Interviewer: The target is the anti-sigma K factor RskA C-terminal domain-containing protein from Cereibacter changlensis.

Target sequence: MAVEPRPAAPALTATLSATAEPLTFAASYDAATEELTVTHTAGPNPGADSSYELWVIVGAGAPASLGLIDAQTVTRNLPALTPGATLAVSREPLGGSPDGAPTEVLVSGVVTSS

Starting nanobody, numbered sequentially: QVQLVESGGGLVQAGGSLRLSCAASGRTDSIKLMGWFRQAPGKEREIVGAIRWSDGSTWYADSVRGRVTISRDYAQNTVYLQMNSLKPEDTAVYYCAASEHDLGTPHGIWFQVDYWGQGTQVTVSS

Backbone model:
């Protein structure tokens, strides 16, 4: 008896980039699993004394950290992400932001429906 | 460096209107984004809206969408917040903010605010 494939969940995406920066990340979000996947698609890794950190703003609230990007691809559980949120990657001291806010934002992108 | 000075706050009845101004001075040629934030007593500061200096594109919070408009006077380095149909929940200190980083979207100002104004009180009575 064949098992029917589960229907594909809706996807949200973002491209995190900036005009003067060769650095690029691609983000995708699976609404069924509530998982955000971020992939470092172009540009340098952080220097030995620094880290890249992932951030989100949803609506009017302050940026919230989604943790470090310490691999080419990272996955984070992020409940209820919707189109219109904005993602960013910052350069931080090694280990991440010391005060819960981005130190040097490098790239950003708006989450859209694909 | 950049200095931001807000004006236009005050007391207004519900349903009324108010226009806030924020004049920027100093090294204003470095400003890429400007915006308005607010903080009510006991609440976290939140963005109300922002404008991208290069192309005039705007972003507004859902709680104020349709009731506020951000505009700019490029020659005077001034940004305005026109608030209409004011509600008691709009009562807050309103802050002007500026960023030297162009993140492609006005919403992105919250990631990196470089300059804050001192704030102006808006009080909406019922």

Designer: All structures and binding effects here are model predictions, not experimental findings.

Interviewer: The first trial is F111S+Q112N, in the nanobody's CDR3. What happens?

Designer: Predicted affinity falls sharply. The binder's Phe111 normally sits in a largely hydrophobic patch formed by target Trp55, Val56, Ile57, Pro63, Thr86, Leu87, Ala88 and Val105, while its neighbor Gln112 hydrogen-bonds to that valine's backbone. The variant has no reliable binding pose. Serine probably leaves the patch unfilled, though the shorter asparagine may also contribute.

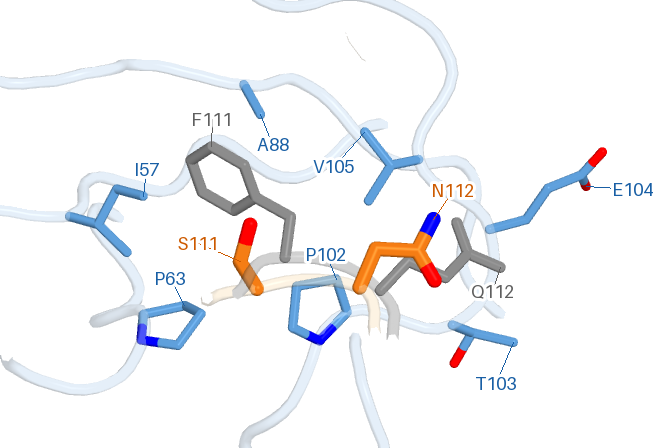
F111S+Q112N overlaid on the earlier pose near target Ile57, Pro63 and Val105, with old side chains gray, new ones orange and target residues blue. Each close-up shows one of several predicted models, with close polar atoms joined by dashes; the discussion ignores those that don't recur across predictions.

Interviewer: What about L103T+F111Y?

Designer: Again, predicted affinity is far lower. The binder's Leu103 lies against target Val105 and makes a backbone hydrogen bond to target Ser108. Both mutations put a hydroxyl where there was only hydrocarbon, which is costly if it is buried without a partner. With no dependable pose, I can't divide the blame.

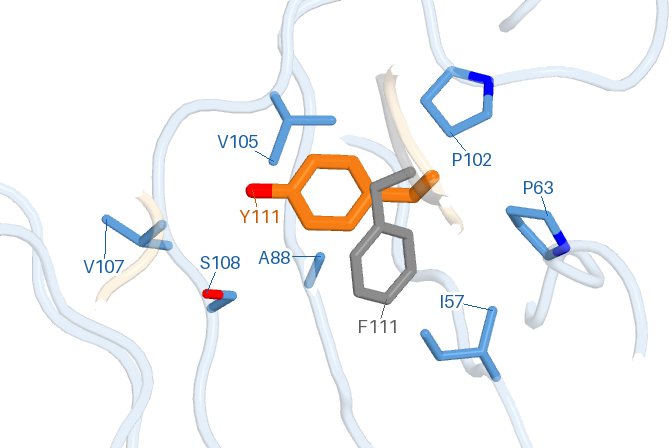
F111Y overlaid on the earlier pose, near target Ile57, Pro63, Ala88 and Val105.

Interviewer: And G108R+F111I?

Designer: Predicted affinity drops steeply, and the binder's placement is uncertain. Its Gly108 only grazes target Ile57, so arginine adds bulk and charge right beside the interface. Isoleucine keeps position 111 hydrophobic, but a branched chain cannot reproduce a flat ring. Either could be responsible.

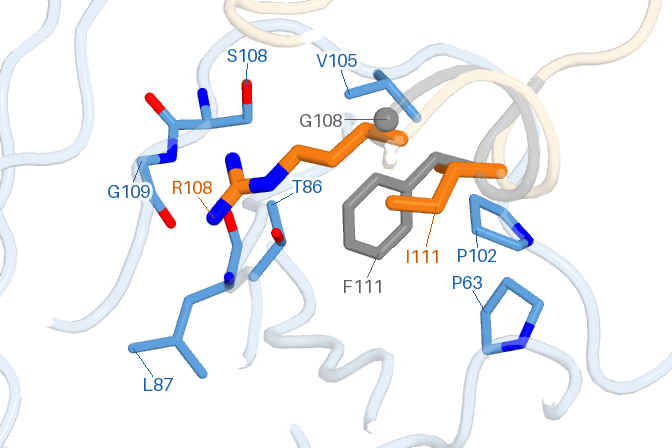
G108R+F111I overlaid on the earlier pose, near target Pro63, Thr86, Val105 and Ser108.

Interviewer: What does L103A do alone?

Designer: Predicted affinity rises, and this becomes the working design. Alanine gives up leucine's packing on target Val105 but keeps the backbone hydrogen bond to Ser108. Elsewhere, binder His101 now rests on that valine, binder His107 bonds to the backbone of target Gly84, and Trp59 in CDR2 reaches target Ala60. The binder's Trp110 loses its contact with target Ile57 and its hydrogen bonds to the Ala60 and Gly61 backbone. My inference is that the smaller side chain lets the loop settle more comfortably.

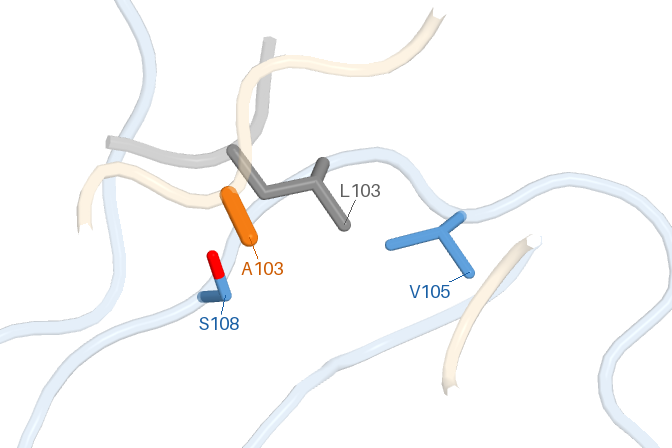
L103A beside target Val105 and Ser108.

Interviewer: With Ala103 in place, how does G108R fare?

Designer: Predicted affinity is much lower, with no trustworthy pose. The binder's Gly108 lightly brushes target Ile57 and Thr86, and this time Phe111 is intact, so arginine alone is enough to do the damage. There may be no room for it, or the loop may need a backbone shape that glycine adopts easily.

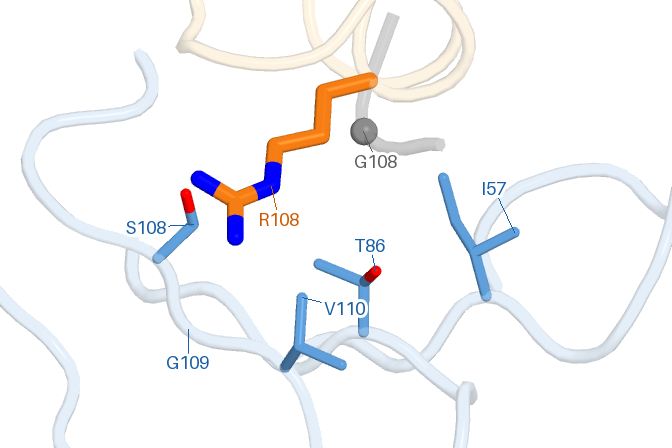
G108R near target Ile57, Thr86 and Ser108.

Interviewer: Next is G104E+T105I, in the same loop.

Designer: That brings a large fall in predicted affinity. The binder's Gly104 skims target Ser108, and its Thr105 sits against target Thr86 and Val110. Glutamate adds charge and restricts the backbone, while isoleucine is bulkier than threonine. No convincing pose emerges, so the cause stays unclear.

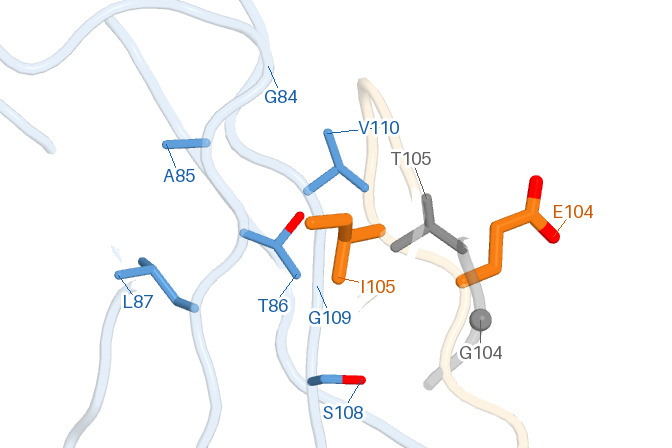
G104E+T105I overlaid on the earlier pose, near target Thr86, Ser108 and Val110.

Interviewer: What comes of H101F+H107R?

Designer: Predicted affinity is about the same, so the working design stays. Where binder His101 touched only target Val105, phenylalanine lies along the strand from Val105 through Leu106 and Val107 to Ser108.

The binder's His107 was packed against target Ile57, Ala85 and Thr86, with hydrogen bonds to Thr86 and the backbone of Gly59 and Gly84. Arginine keeps Ile57 and Gly59 and adds a bond to the Val58 backbone, but lets go of Gly84 through Thr86. Framework Glu46 also leaves target Ala60. A gain and a loss may be cancelling.

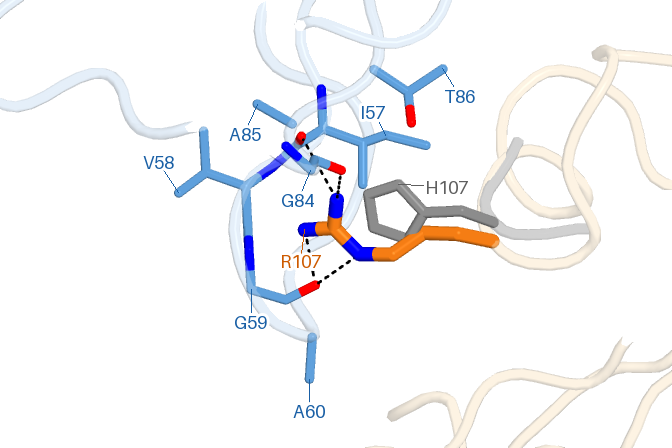
H107R among target Ile57, Val58, Gly59, Gly84 and Thr86.

Interviewer: And replacing both glycines, with G104R+G108D?

Designer: Predicted affinity falls a long way, even though binder Arg104 hydrogen-bonds to target Ser17 and binder Asp108 to target Ser108, where the glycines made only glancing contact. The binder's Trp110 regains its starting contacts, while the Ala103 bond to target Ser108 disappears, as do the His107 and Trp59 contacts gained with L103A. The new bonds seem to come at the price of a displaced loop.

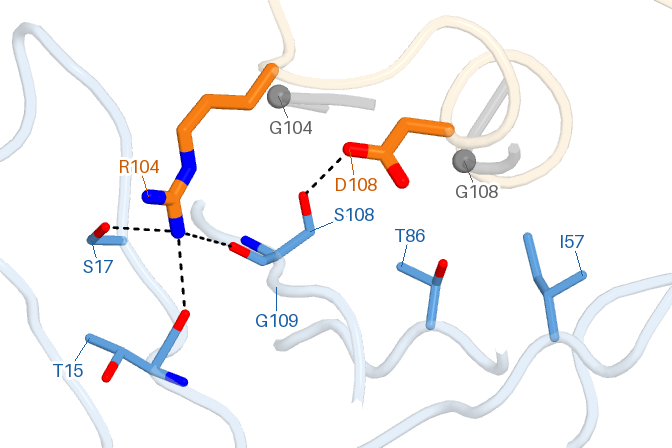
G104R+G108D near target Ser17, Ile57, Thr86 and Ser108.

Interviewer: What is the effect of Q112R?

Designer: Predicted affinity is lower. In the working design, binder Gln112 only just reaches target Val105, and arginine finds no lasting partner. The binder's His107 picks up target Val58, while its Trp59 slips off target Ala60. These small shifts don't clearly explain the decline.

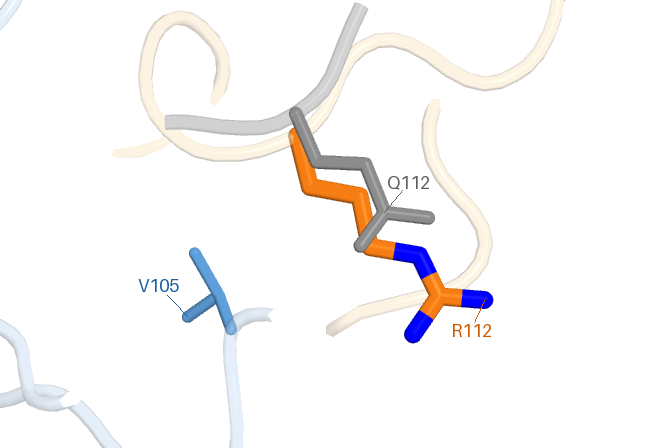
Q112R near target Val105.

Interviewer: Over in CDR2, how about W59Y?

Designer: Predicted affinity falls. The binder's Trp59 covers target Gly59 and Ala60, and tyrosine trades that packing for a hydrogen bond to the Gly59 backbone. Such small residues leave the target's backbone exposed, and a broad indole ring probably gains more by lying on it than tyrosine does by bonding to it.

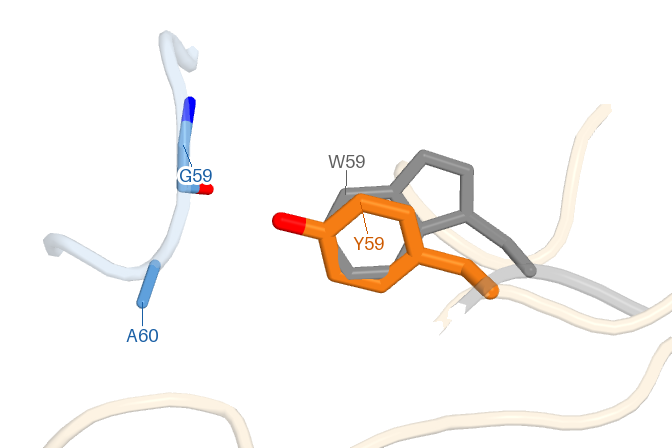
W59Y beside target Gly59 and Ala60.

Interviewer: Back in CDR3, what does H107Q do?

Designer: It leaves predicted affinity far lower. Glutamine still touches target Ile57 and hydrogen-bonds to Gly59 and Thr86, but it lacks histidine's packing on Ala85 and Thr86 and its bond to Gly84. Binder Trp110 also returns to target Ile57 and bonds to Gly61 again. Histidine's rigid ring appears to bridge the two sides of this site in a way a flexible amide cannot.

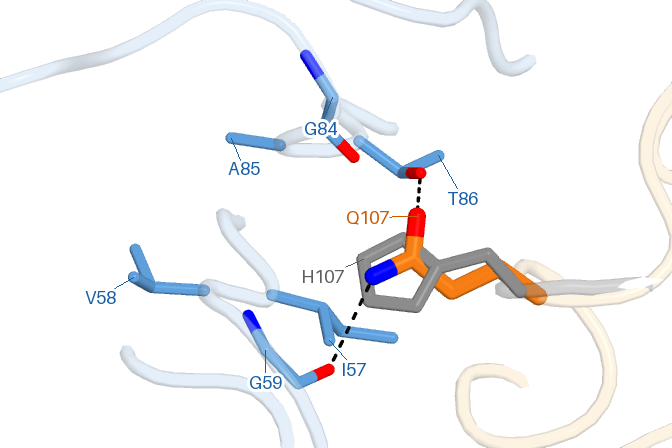
H107Q among target Ile57, Gly59, Gly84, Ala85 and Thr86.

Interviewer: And F111G?

Designer: Predicted affinity falls heavily, and no pose can be assigned with confidence. Glycine removes the whole side chain that filled the patch around target Trp55, Ile57 and Leu87, and it loosens the backbone too. As a lone mutation, it supports reading the binder's Phe111 as an anchor.

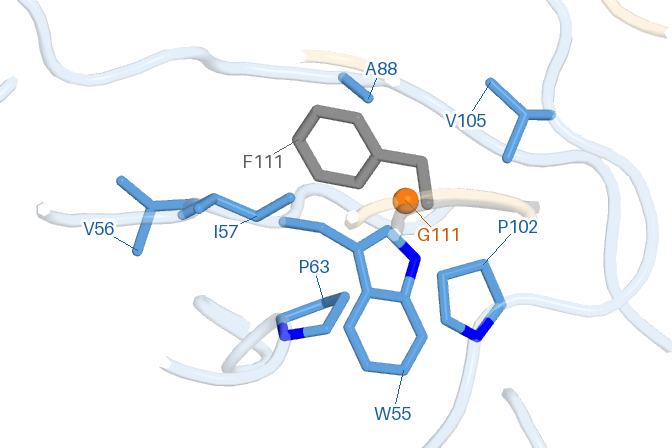
F111G overlaid on the earlier pose, near target Trp55, Ile57, Pro63 and Val105.

Interviewer: How does H101F+T105S turn out?

Designer: Predicted affinity is much higher, making this the working design, with Ala103 retained. Binder Phe101 again extends histidine's contact with target Val105 along the strand to Ser108, a mostly nonpolar stretch that suits a phenyl ring. Binder Ser105 only brushes target Val110, where threonine had packed on both Thr86 and Val110. The broader ring contact is an attractive explanation, but neither mutation appears alone, and losing threonine's methyl group may also help the loop fit.

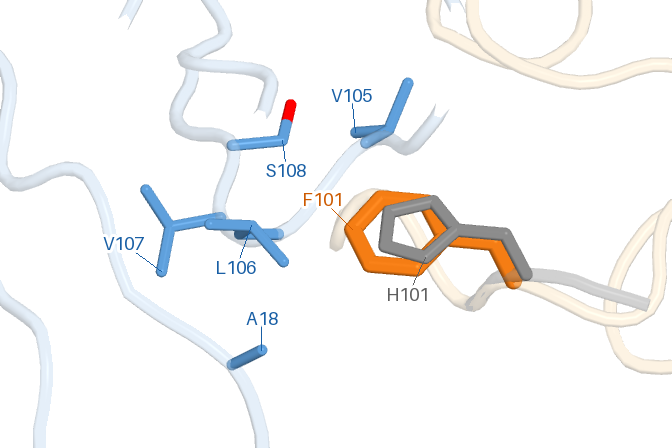
H101F beside target Ala18 and the strand from Val105 to Ser108.

Interviewer: From there, what about A103V+H107R?

Designer: There is a steep fall in predicted affinity. Binder Val103 keeps the backbone bond to target Ser108, but binder Arg107 holds only target Ile57, through packing and a backbone hydrogen bond, abandoning histidine's other partners. The binder's Trp59 leaves target Gly59 and Ala60, its Phe101 loses target Val107, and its Trp110 reverts to the starting contacts. Either larger side chain could be unseating the loop.

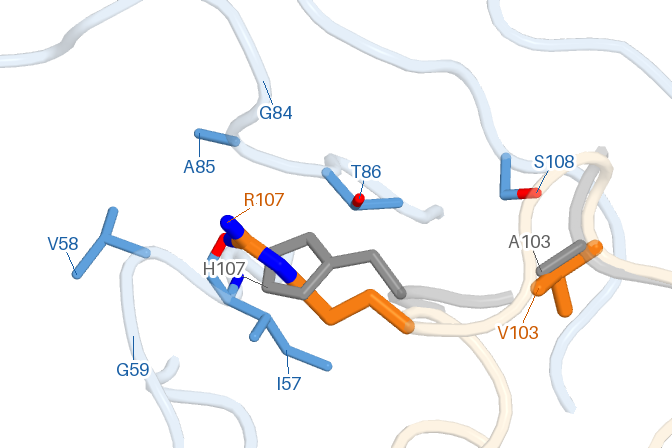
A103V+H107R near target Ile57, Gly59, Thr86 and Ser108.

Interviewer: What does F111Y do by itself?

Designer: Predicted affinity is far lower, again without a credible pose. Tyrosine differs from the binder's Phe111 only by a hydroxyl, so the patch lined by target Ile57, Pro63, Ala88 and Val105 seems to lack either the space or a polar partner for it. Being aromatic is apparently not enough.

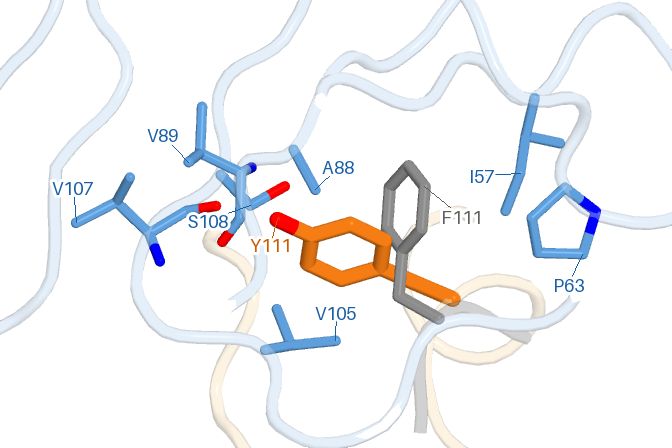
F111Y overlaid on the earlier pose, near target Ile57, Pro63, Ala88 and Val105.

Interviewer: And A103L, which restores the starting residue?

Designer: Predicted affinity falls markedly. Leucine keeps the backbone bond and adds packing on target Val105 and Ser108, but binder Phe101 loses target Val107 and Ser108. The binder's Trp59 also loses target Ala60, and its Trp110 resumes the starting contacts. Leucine probably competes with Phe101 for the same strand, besides undoing the fit that alanine allowed.

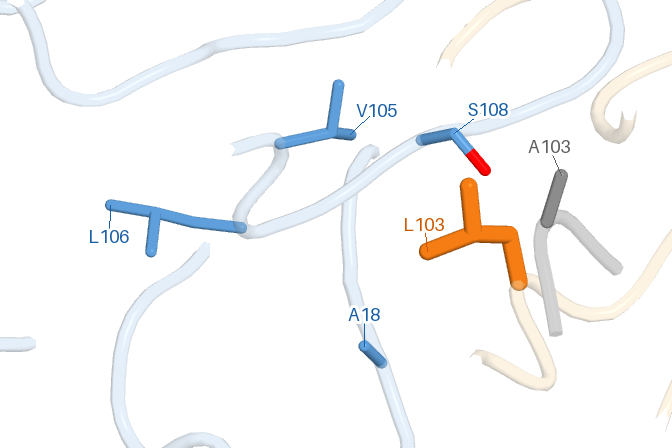
A103L near target Ala18, Val105, Leu106 and Ser108.

Interviewer: Which design comes out best overall?

Designer: The one carrying H101F+L103A+T105S. Its predicted affinity is far higher than the starting nanobody's, and its interface is modelled with confidence.

Final sequence: QVQLVESGGGLVQAGGSLRLSCAASGRTDSIKLMGWFRQAPGKEREIVGAIRWSDGSTWYADSVRGRVTISRDYAQNTVYLQMNSLKPEDTAVYYCAASEFDAGSPHGIWFQVDYWGQGTQVTVSS

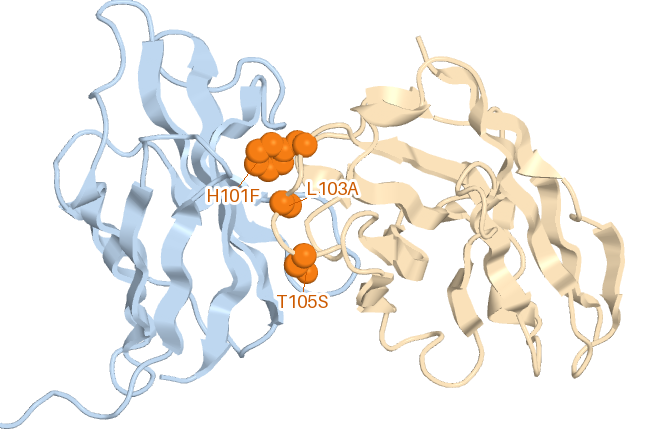
The whole final complex, with the target pale blue, the binder pale orange and the side chains that differ from the start as orange spheres.

Interviewer: So what does this target want from a binder?

Designer: The predictions favor phenylalanine at binder position 111, filling the hydrophobic patch, and histidine at 107, linking target Ile57 and Gly59 to Gly84 through Thr86. They favor Phe101 along the target's Val105 to Ser108 strand, paired with Ser105 in the binder, and a small alanine at 103 that keeps its backbone hydrogen bond. Binder Trp59 covers target Gly59 and Ala60. Binder Trp110 rests on target Gly61 through Pro63, and framework Glu46 and Ile47 meet target Ala60, though those three binder positions go untested.

The predictions argue against shrinking Phe111 or adding a hydroxyl to it, enlarging Ala103, swapping Trp59 for tyrosine or His107 for glutamine, and putting arginine at 112. Binder Gly108 is best left alone, and probably Gly104 too, although it only changes in pairs. Extra hydrogen bonds or packing at one position seem to be a poor trade when they pull the rest of the loop out of place.